Designing an antibody Fv against Antitoxin

Target, Antitoxin: MKKIKGIEINPKIMFGKPVIAGTRIPVYLILDLLADGITRKEIIQDYYPSLTEEDVNAALKYGAKVIQNEEIKFVEKPEKSRIASL

Starting Fv, numbered sequentially along each chain: VH: EVQLVESGGGVVQPGRSLRLSCAASGFTFKYYDMHWVRQAPGKGLEWVAVILSYGNKKYYADSVKGRFTISRDNSKSTLYLQMNNLRAEDTAVYYCARDAIDLPATSSSSSPPFPYWGQGTLVTVSS VL: QSVLTQPPSVSAAPGQKVTISCSGSSSNIGSSDVSWYQQLPGTAPKLLIYDTNQRLSGIPDRFSGSKSGTSATLGITGLQTGDEADYYCGTFDSSTISIVFGGGTKLTVL

The two are predicted to dock like this:
Amino acid sequence: MKKIKGIEINPKIMFGKPVIAGTRIPVYLILDLLADGITRKEIIQDYYPSLTEEDVNAALKYGAKVIQNEEIKFVEKPEKSRIASL
Amino acid sequence: EVQLVESGGGVVQPGRSLRLSCAASGFTFKYYDMHWVRQAPGKGLEWVAVILSYGNKKYYADSVKGRFTISRDNSKSTLYLQMNNLRAEDTAVYYCARDAIDLPATSSSSSPPFPYWGQGTLVTVSS
Amino acid sequence: QSVLTQPPSVSAAPGQKVTISCSGSSSNIGSSDVSWYQQLPGTAPKLLIYDTNQRLSGIPDRFSGSKSGTSATLGITGLQTGDEADYYCGTFDSSTISIVFGGGTKLTVL
Repeated sequence: MKKIKGIEINPKIMFGKPVIAGTRIPVYLILDLLADGITRKEIIQDYYPSLTEEDVNAALKYGAKVIQNEEIKFVEKPEKSRIASL
Repeated sequence: EVQLVESGGGVVQPGRSLRLSCAASGFTFKYYDMHWVRQAPGKGLEWVAVILSYGNKKYYADSVKGRFTISRDNSKSTLYLQMNNLRAEDTAVYYCARDAIDLPATSSSSSPPFPYWGQGTLVTVSS
Repeated sequence: QSVLTQPPSVSAAPGQKVTISCSGSSSNIGSSDVSWYQQLPGTAPKLLIYDTNQRLSGIPDRFSGSKSGTSATLGITGLQTGDEADYYCGTFDSSTISIVFGGGTKLTVL
């Protein structure tokens, strides 16, 4: 089981998606909620009362670490043909 | 209120294809893993496939690998099952089911439960 | 066909207790928590128990779950005629990377 502070990656939970430790809540979901304008307070009070501010911060830090360690690959985009779609 | 409504079932000959749809409402579809589970008449439940909300990953039961394709359109809140080369043993009621990411795991050994199911759509494969 | 083994049927009188077993292996029940589903005739399955022993909100406490080793058990006390249904166990199987179910148990309340 791979462990990052406050984050758990376990093949037996959510098909191995990174989750907040001790929950089934994917890190991606926390980030999407924040991006959709849901505040930290709303996430804890209205969506997932078992989460703490530290858990939400852990999701943000995990995202930042992934970006820091990720190689960005530029992919040649295939040409779309209108003729093929007709 | 969470709702899942399957459609696209019918009677089809062996070797033919069908595409099932599951229309979802009452939740933000893109956040959830979605599953297909089937039940042959008078028989038990058999898991068919999952498509994860994360990474577009898909997993299939051995009985359908290479013949069935699960997909989703998040903009339409719709899950699909493309069923090719249908066989008599594929005759079943097909349910779509939503994973319960909103239930906290209570152990490190958790597995995905299904708290929400559609009412199913019947696929009959017969000559 | 079913990866998990359940008795095909069980029966008991109203007010009595029944248990339903679910037998698997180290790659499923032995390493993953179990869910239990009730299916009334002509309806979709309904989740009762998740994470082996956690009742879904709204499920009466006369339903309980447990596991030991590679076997899981659903317990139902104070049986009511409305409990007549098929019951299925389900879990994750790490060897096949899939969800697996038991063959189902028909509960009759006599």

All structures and outcomes here are computed: each verdict comes from a predicted interface, with nothing measured in the lab.

Q: What does heavy-chain D102→E do?

A: It ranks about level with the starting design, which remains the reference. In CDR-H3, the aspartate only grazes target Y48, while the longer glutamate packs against it. That gain may be offset elsewhere, as heavy-chain I101 loses its packing on target P26.

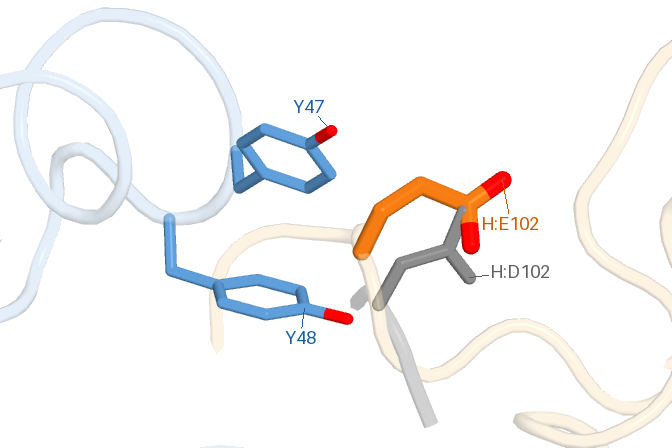
Heavy-chain D102→E beside target Y47 and Y48, with the old side chain gray, the new one orange and target residues blue. Here and below, any dashes link polar atoms that lie close in one sampled model; the description keeps to bonds found in a majority of the models.

Q: How does heavy-chain S110→G/P112→N fare?

A: The ranking hardly moves, and neither mutation is kept. Heavy-chain S110 hydrogen-bonds to target R24 and heavy-chain P112 packs on target F15, whereas their replacements only brush the target's K12–F15 loop. Those CDR-H3 contacts appear dispensable here.

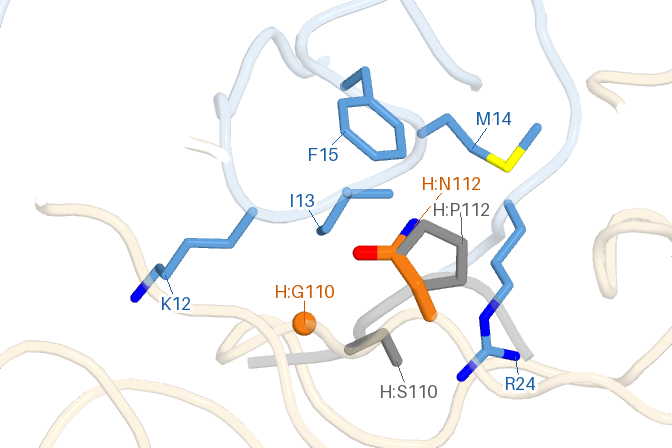
Heavy-chain S110→G/P112→N with target K12, I13, M14, F15 and R24.

Q: What happens with heavy-chain D33→W?

A: This mutant is far superior by the score and becomes the reference. The CDR-H1 aspartate forms a salt bridge with target K17. Tryptophan gives that up, but packs against target M14, K17 and P26 and hydrogen-bonds to target Y28. A broad ring covering these largely nonpolar side chains seems to be worth more than the charge pair.

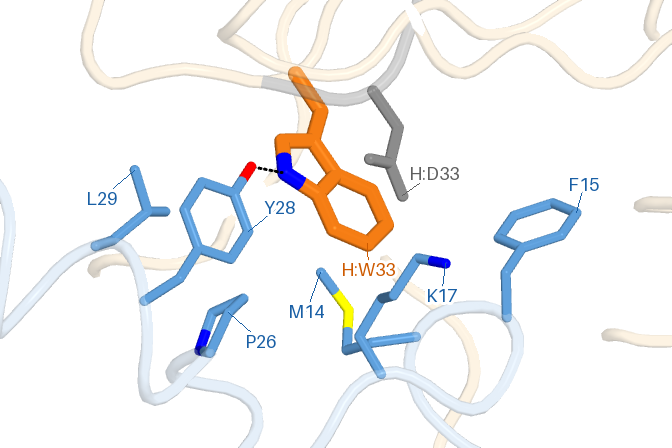
Heavy-chain D33→W among target M14, F15, K17, P26, Y28 and L29.

Q: What about heavy-chain Y31→D/light-chain F92→Y?

A: The pair ranks far worse and is dropped. In the reference, heavy-chain Y31 rests on target L33 and Y47 and hydrogen-bonds to target D36, while light-chain F92 lies against target K12 and F15. The mutant cannot be placed reliably on the target. Trading a ring for a negative charge near target D36 is a plausible cause, though either mutation could be responsible.

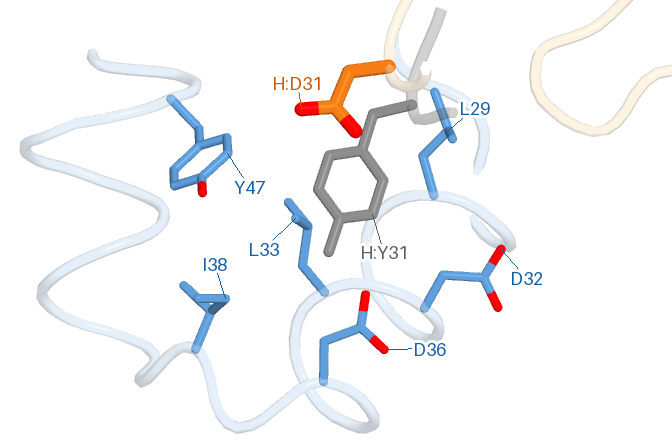
Heavy-chain Y31→D with target L29, D32, L33, D36 and Y47.

Q: How does heavy-chain K30→Y/S107→T compare?

A: It is far inferior by the score, with no dependable predicted arrangement. Heavy-chain K30 makes a salt bridge to target D36 that tyrosine cannot, while heavy-chain S107 merely skims target G22. The lost charge is the likelier culprit, but it is not tested alone.

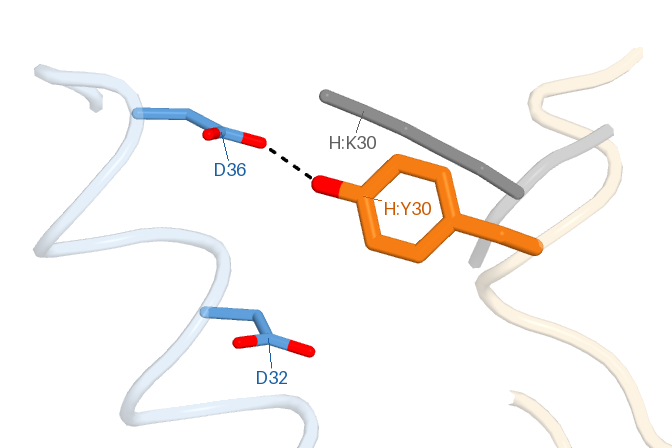
Heavy-chain K30→Y near target D32 and D36.

Q: What comes of heavy-chain I101→T?

A: It ranks worse than the reference. This CDR-H3 isoleucine nestles among target M14, I25, P26, L29 and Y48, and threonine holds on to P26 alone. A smaller, more polar side chain probably suits this hydrophobic patch less well.

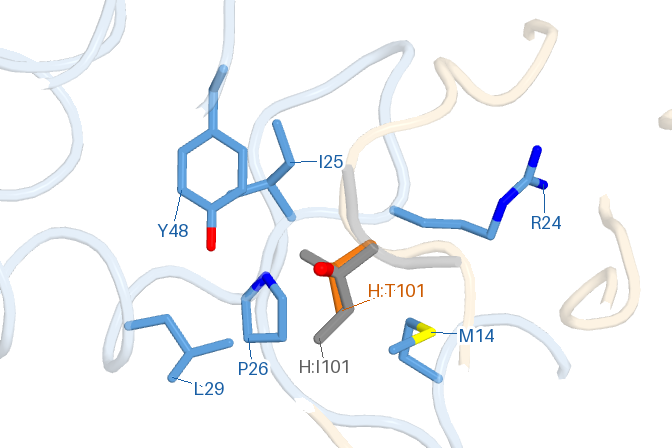
Heavy-chain I101→T with target M14, I25, P26, L29 and Y48.

Q: And heavy-chain S53→A/Y59→F?

A: The mutant ranks far worse, and its position on the target is uncertain. Each mutation removes a hydroxyl from CDR-H2. That of heavy-chain S53 hydrogen-bonds to target Y28, whereas heavy-chain Y59 packs on target F15, as phenylalanine in principle also could. This points tentatively to the serine.

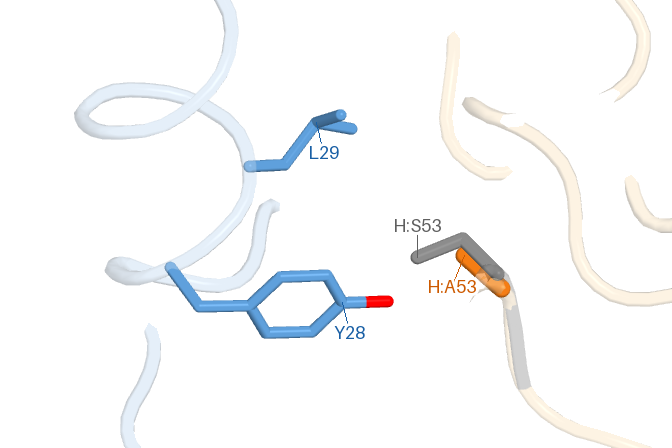
Heavy-chain S53→A beside target Y28 and L29.

Q: What is the effect of heavy-chain Y54→T/P113→D?

A: By the score it is far inferior, and no trustworthy complex emerges. Heavy-chain Y54 packs against target Y28 and D32 and hydrogen-bonds to the latter, a reach threonine is unlikely to match. Heavy-chain P113 leans on target R24, and aspartate would also loosen the loop. The effects cannot be separated.

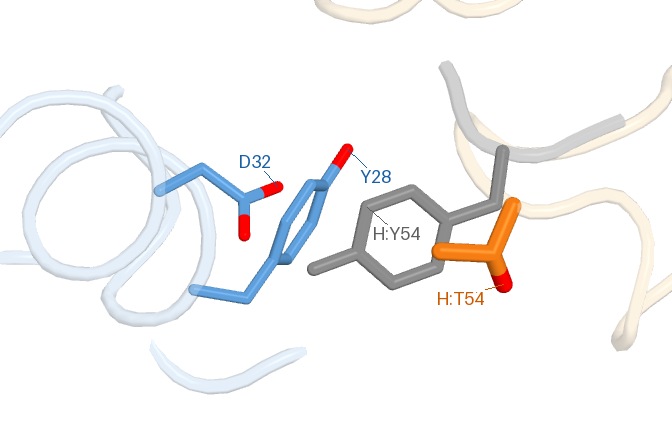
Heavy-chain Y54→T near target Y28 and D32.

Q: How does heavy-chain I101→Q/D102→E do?

A: It ranks far worse. Of the isoleucine's hydrophobic partners, glutamine retains only target M14, while the glutamate packs on target Y48. Since heavy-chain D102→E made little difference in the starting design, a polar group at 101 is again the probable trouble.

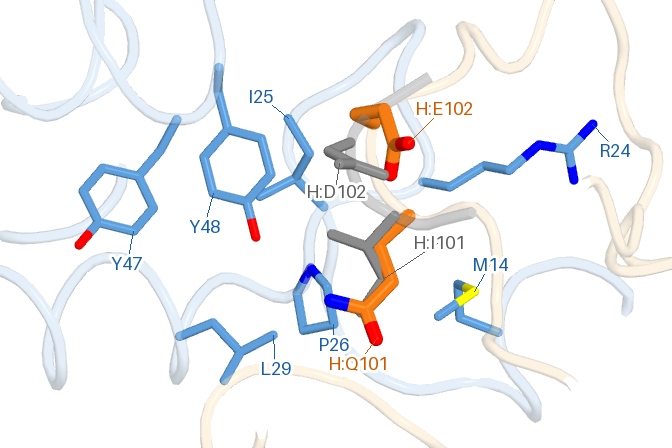
Heavy-chain I101→Q/D102→E with target M14, I25, P26, L29, Y47 and Y48.

Q: What does light-chain S94→R bring?

A: The result is inferior to the reference. The CDR-L3 serine sits against target K12, but arginine finds no stable contact, and heavy-chain W47 loses touch with target F15. Repulsion between the arginine and the target's lysine may be the reason.

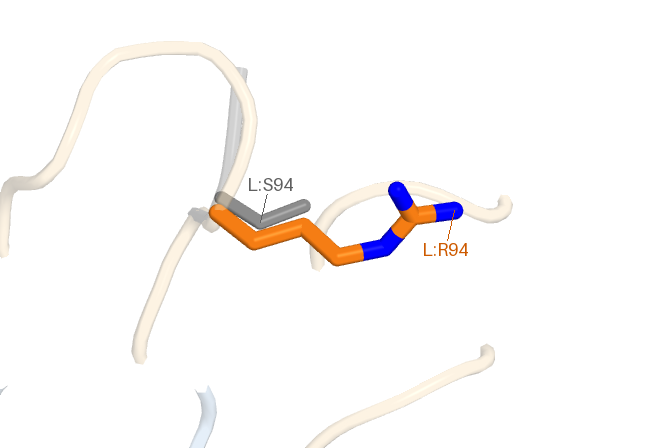
Light-chain S94→R, with the old binder laid onto the new pose and no target residue close enough to draw.

Q: Where does heavy-chain I101→P/light-chain I97→F land?

A: It ranks better, and both mutations are carried forward. The proline keeps target I25 and Y48 but gives up M14, P26 and L29. The CDR-L3 phenylalanine packs on target F15, as the isoleucine did, and heavy-chain W33 and light-chain I99 now join it. Proline stays nonpolar and may stiffen CDR-H3, while the new ring may enclose target F15 more snugly. Neither can take sole credit.

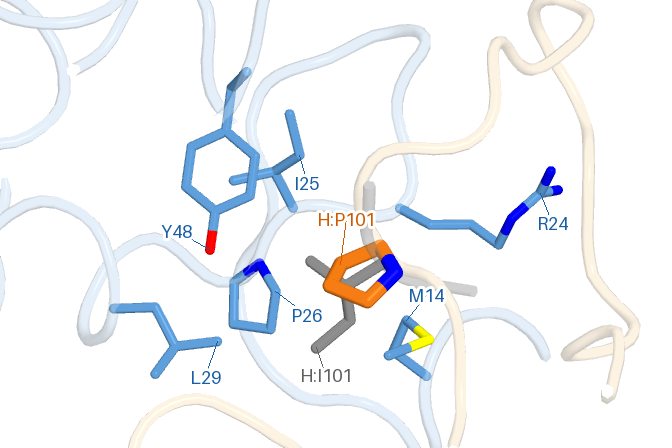
Heavy-chain I101→P with target M14, I25, P26, L29 and Y48.

Q: What follows from heavy-chain D102→E/T106→S?

A: This mutant is superior by the score and takes over as the reference. Heavy-chain 102 only grazes target Y47 and Y48 either way, heavy-chain 106 stays clear of steady contact, and heavy-chain P104 loses a backbone hydrogen bond to target R24. The contacts do not explain the gain.

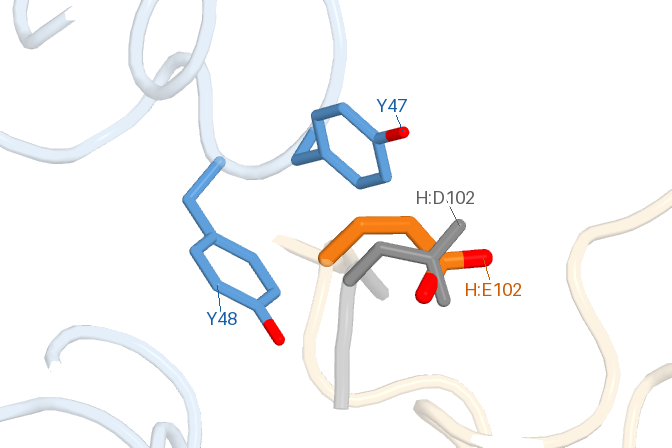
Heavy-chain D102→E next to target Y47 and Y48.

Q: What does heavy-chain G55→N do?

A: It ranks worse. Neither residue steadily touches the target, but neighboring heavy-chain Y54 loses its packing on target Y28 and switches its hydrogen bond from target D32 to D36. Glycine may permit a CDR-H2 turn that positions the tyrosine.

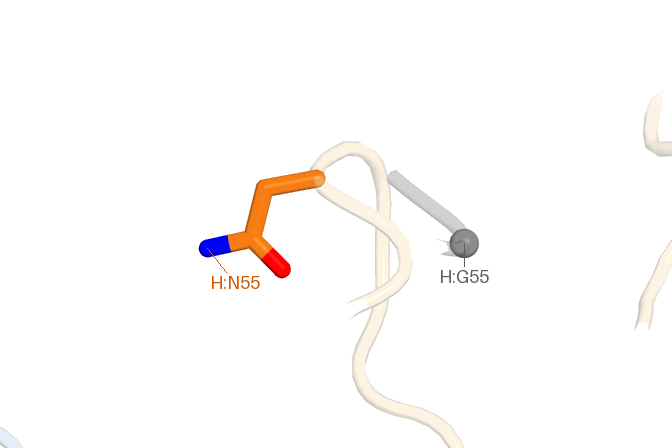
Heavy-chain G55→N, with the old binder laid onto the new pose and no target residue near enough to show.

Q: How does heavy-chain L52→T/G55→N fare?

A: It too is inferior by the score. Leucine packs on target K17, whereas threonine just brushes target Y28. The asparagine still makes no lasting contact, and heavy-chain Y54 again loses its hydrogen bond to target D32, so the glycine replacement could account for the drop.

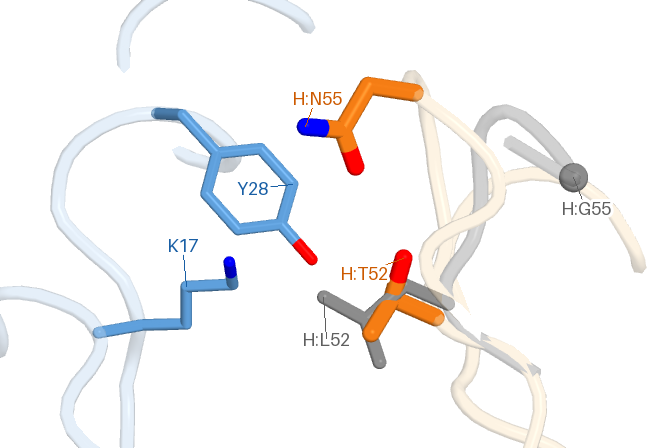
Heavy-chain L52→T/G55→N with target K17 and Y28.

Q: And heavy-chain L52→T alone?

A: It ranks about even with the reference and is not kept. Packing on target K17 fades to a light touch, perhaps offset by a new salt bridge between heavy-chain D99 and target R24. This supports blaming heavy-chain G55→N in the previous pair.

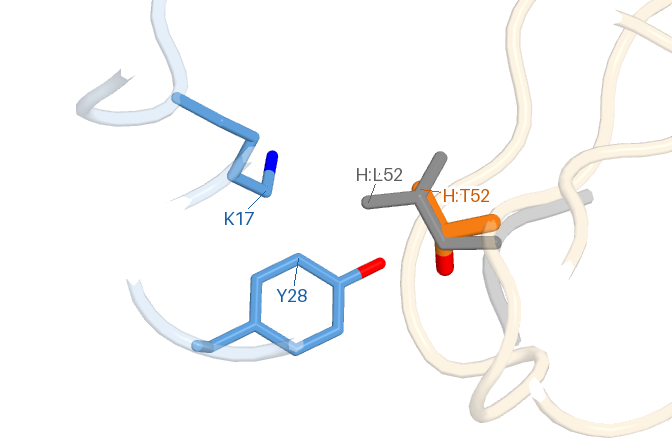
Heavy-chain L52→T beside target K17 and Y28.

Q: What happens with heavy-chain L52→R/Y54→F?

A: The pair ranks far worse, without a reliable placement on the target. Arginine brings positive charge to where leucine meets target K17, and phenylalanine lacks the hydroxyl to hydrogen-bond with target D32. Either could do the damage.

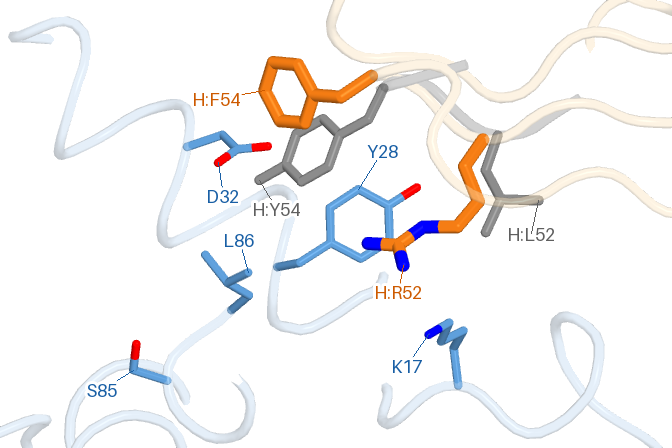
Heavy-chain L52→R/Y54→F with target K17, Y28 and D32.

Q: What about heavy-chain Y59→M/S109→T?

A: It is inferior by the score and is set aside. Methionine still packs on target F15, though without a ring. The serine packs against and hydrogen-bonds to target R24, whereas threonine only skims target I13. Losing that hold on the arginine may contribute, but neither mutation is isolated.

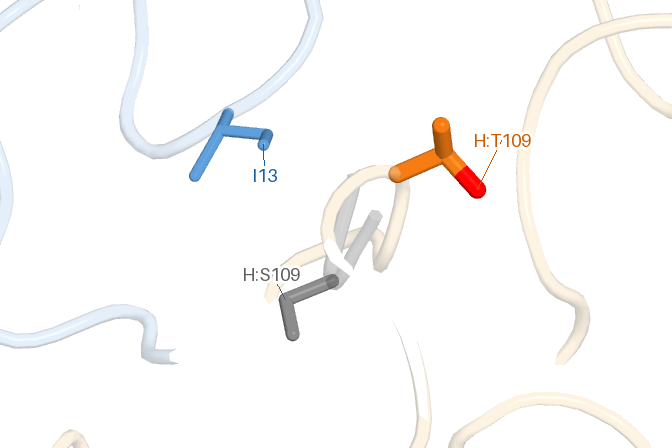
Heavy-chain S109→T near target I13, with the old binder laid onto the new pose.

Q: Which design is best overall?

A: The one carrying heavy-chain D33→W/I101→P/D102→E/T106→S and light-chain I97→F. It ranks far better than the start, and its interface is predicted with confidence.

Final sequence: VH: EVQLVESGGGVVQPGRSLRLSCAASGFTFKYYWMHWVRQAPGKGLEWVAVILSYGNKKYYADSVKGRFTISRDNSKSTLYLQMNNLRAEDTAVYYCARDAPELPASSSSSSPPFPYWGQGTLVTVSS VL: QSVLTQPPSVSAAPGQKVTISCSGSSSNIGSSDVSWYQQLPGTAPKLLIYDTNQRLSGIPDRFSGSKSGTSATLGITGLQTGDEADYYCGTFDSSTFSIVFGGGTKLTVL

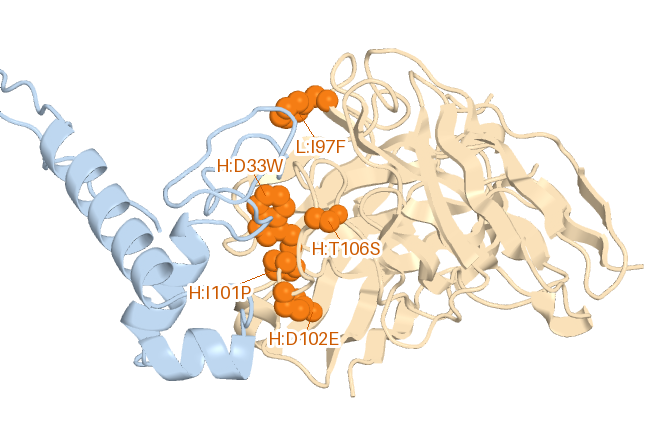
The whole final complex, with the target pale blue, the binder pale orange and side chains that differ from the start as orange spheres.

Q: What does this target want from a binder?

A: The predictions most clearly favor tryptophan at heavy-chain 33, covering target M14, F15, K17 and P26 and hydrogen-bonding to target Y28. They also favor a nonpolar residue at heavy-chain 101, against target I25 and Y48, and hydrophobic enclosure of target F15 by heavy-chain W47, V50 and Y59 and light-chain F92, F97 and I99.

Along the target's Y28–D36 stretch, they favor keeping heavy-chain K30 for its charge and Y31, S53 and Y54 for their hydrogen bonds, although the evidence comes from paired mutations. Target R24 is held by heavy-chain S109 and P113 and by a salt bridge from light-chain D51.

The predictions disfavor polar side chains at heavy-chain 101, asparagine in place of heavy-chain G55, and arginine at light-chain 94 near target K12. More tentatively, they warn against positive charge facing target K17 and negative charge facing target D36.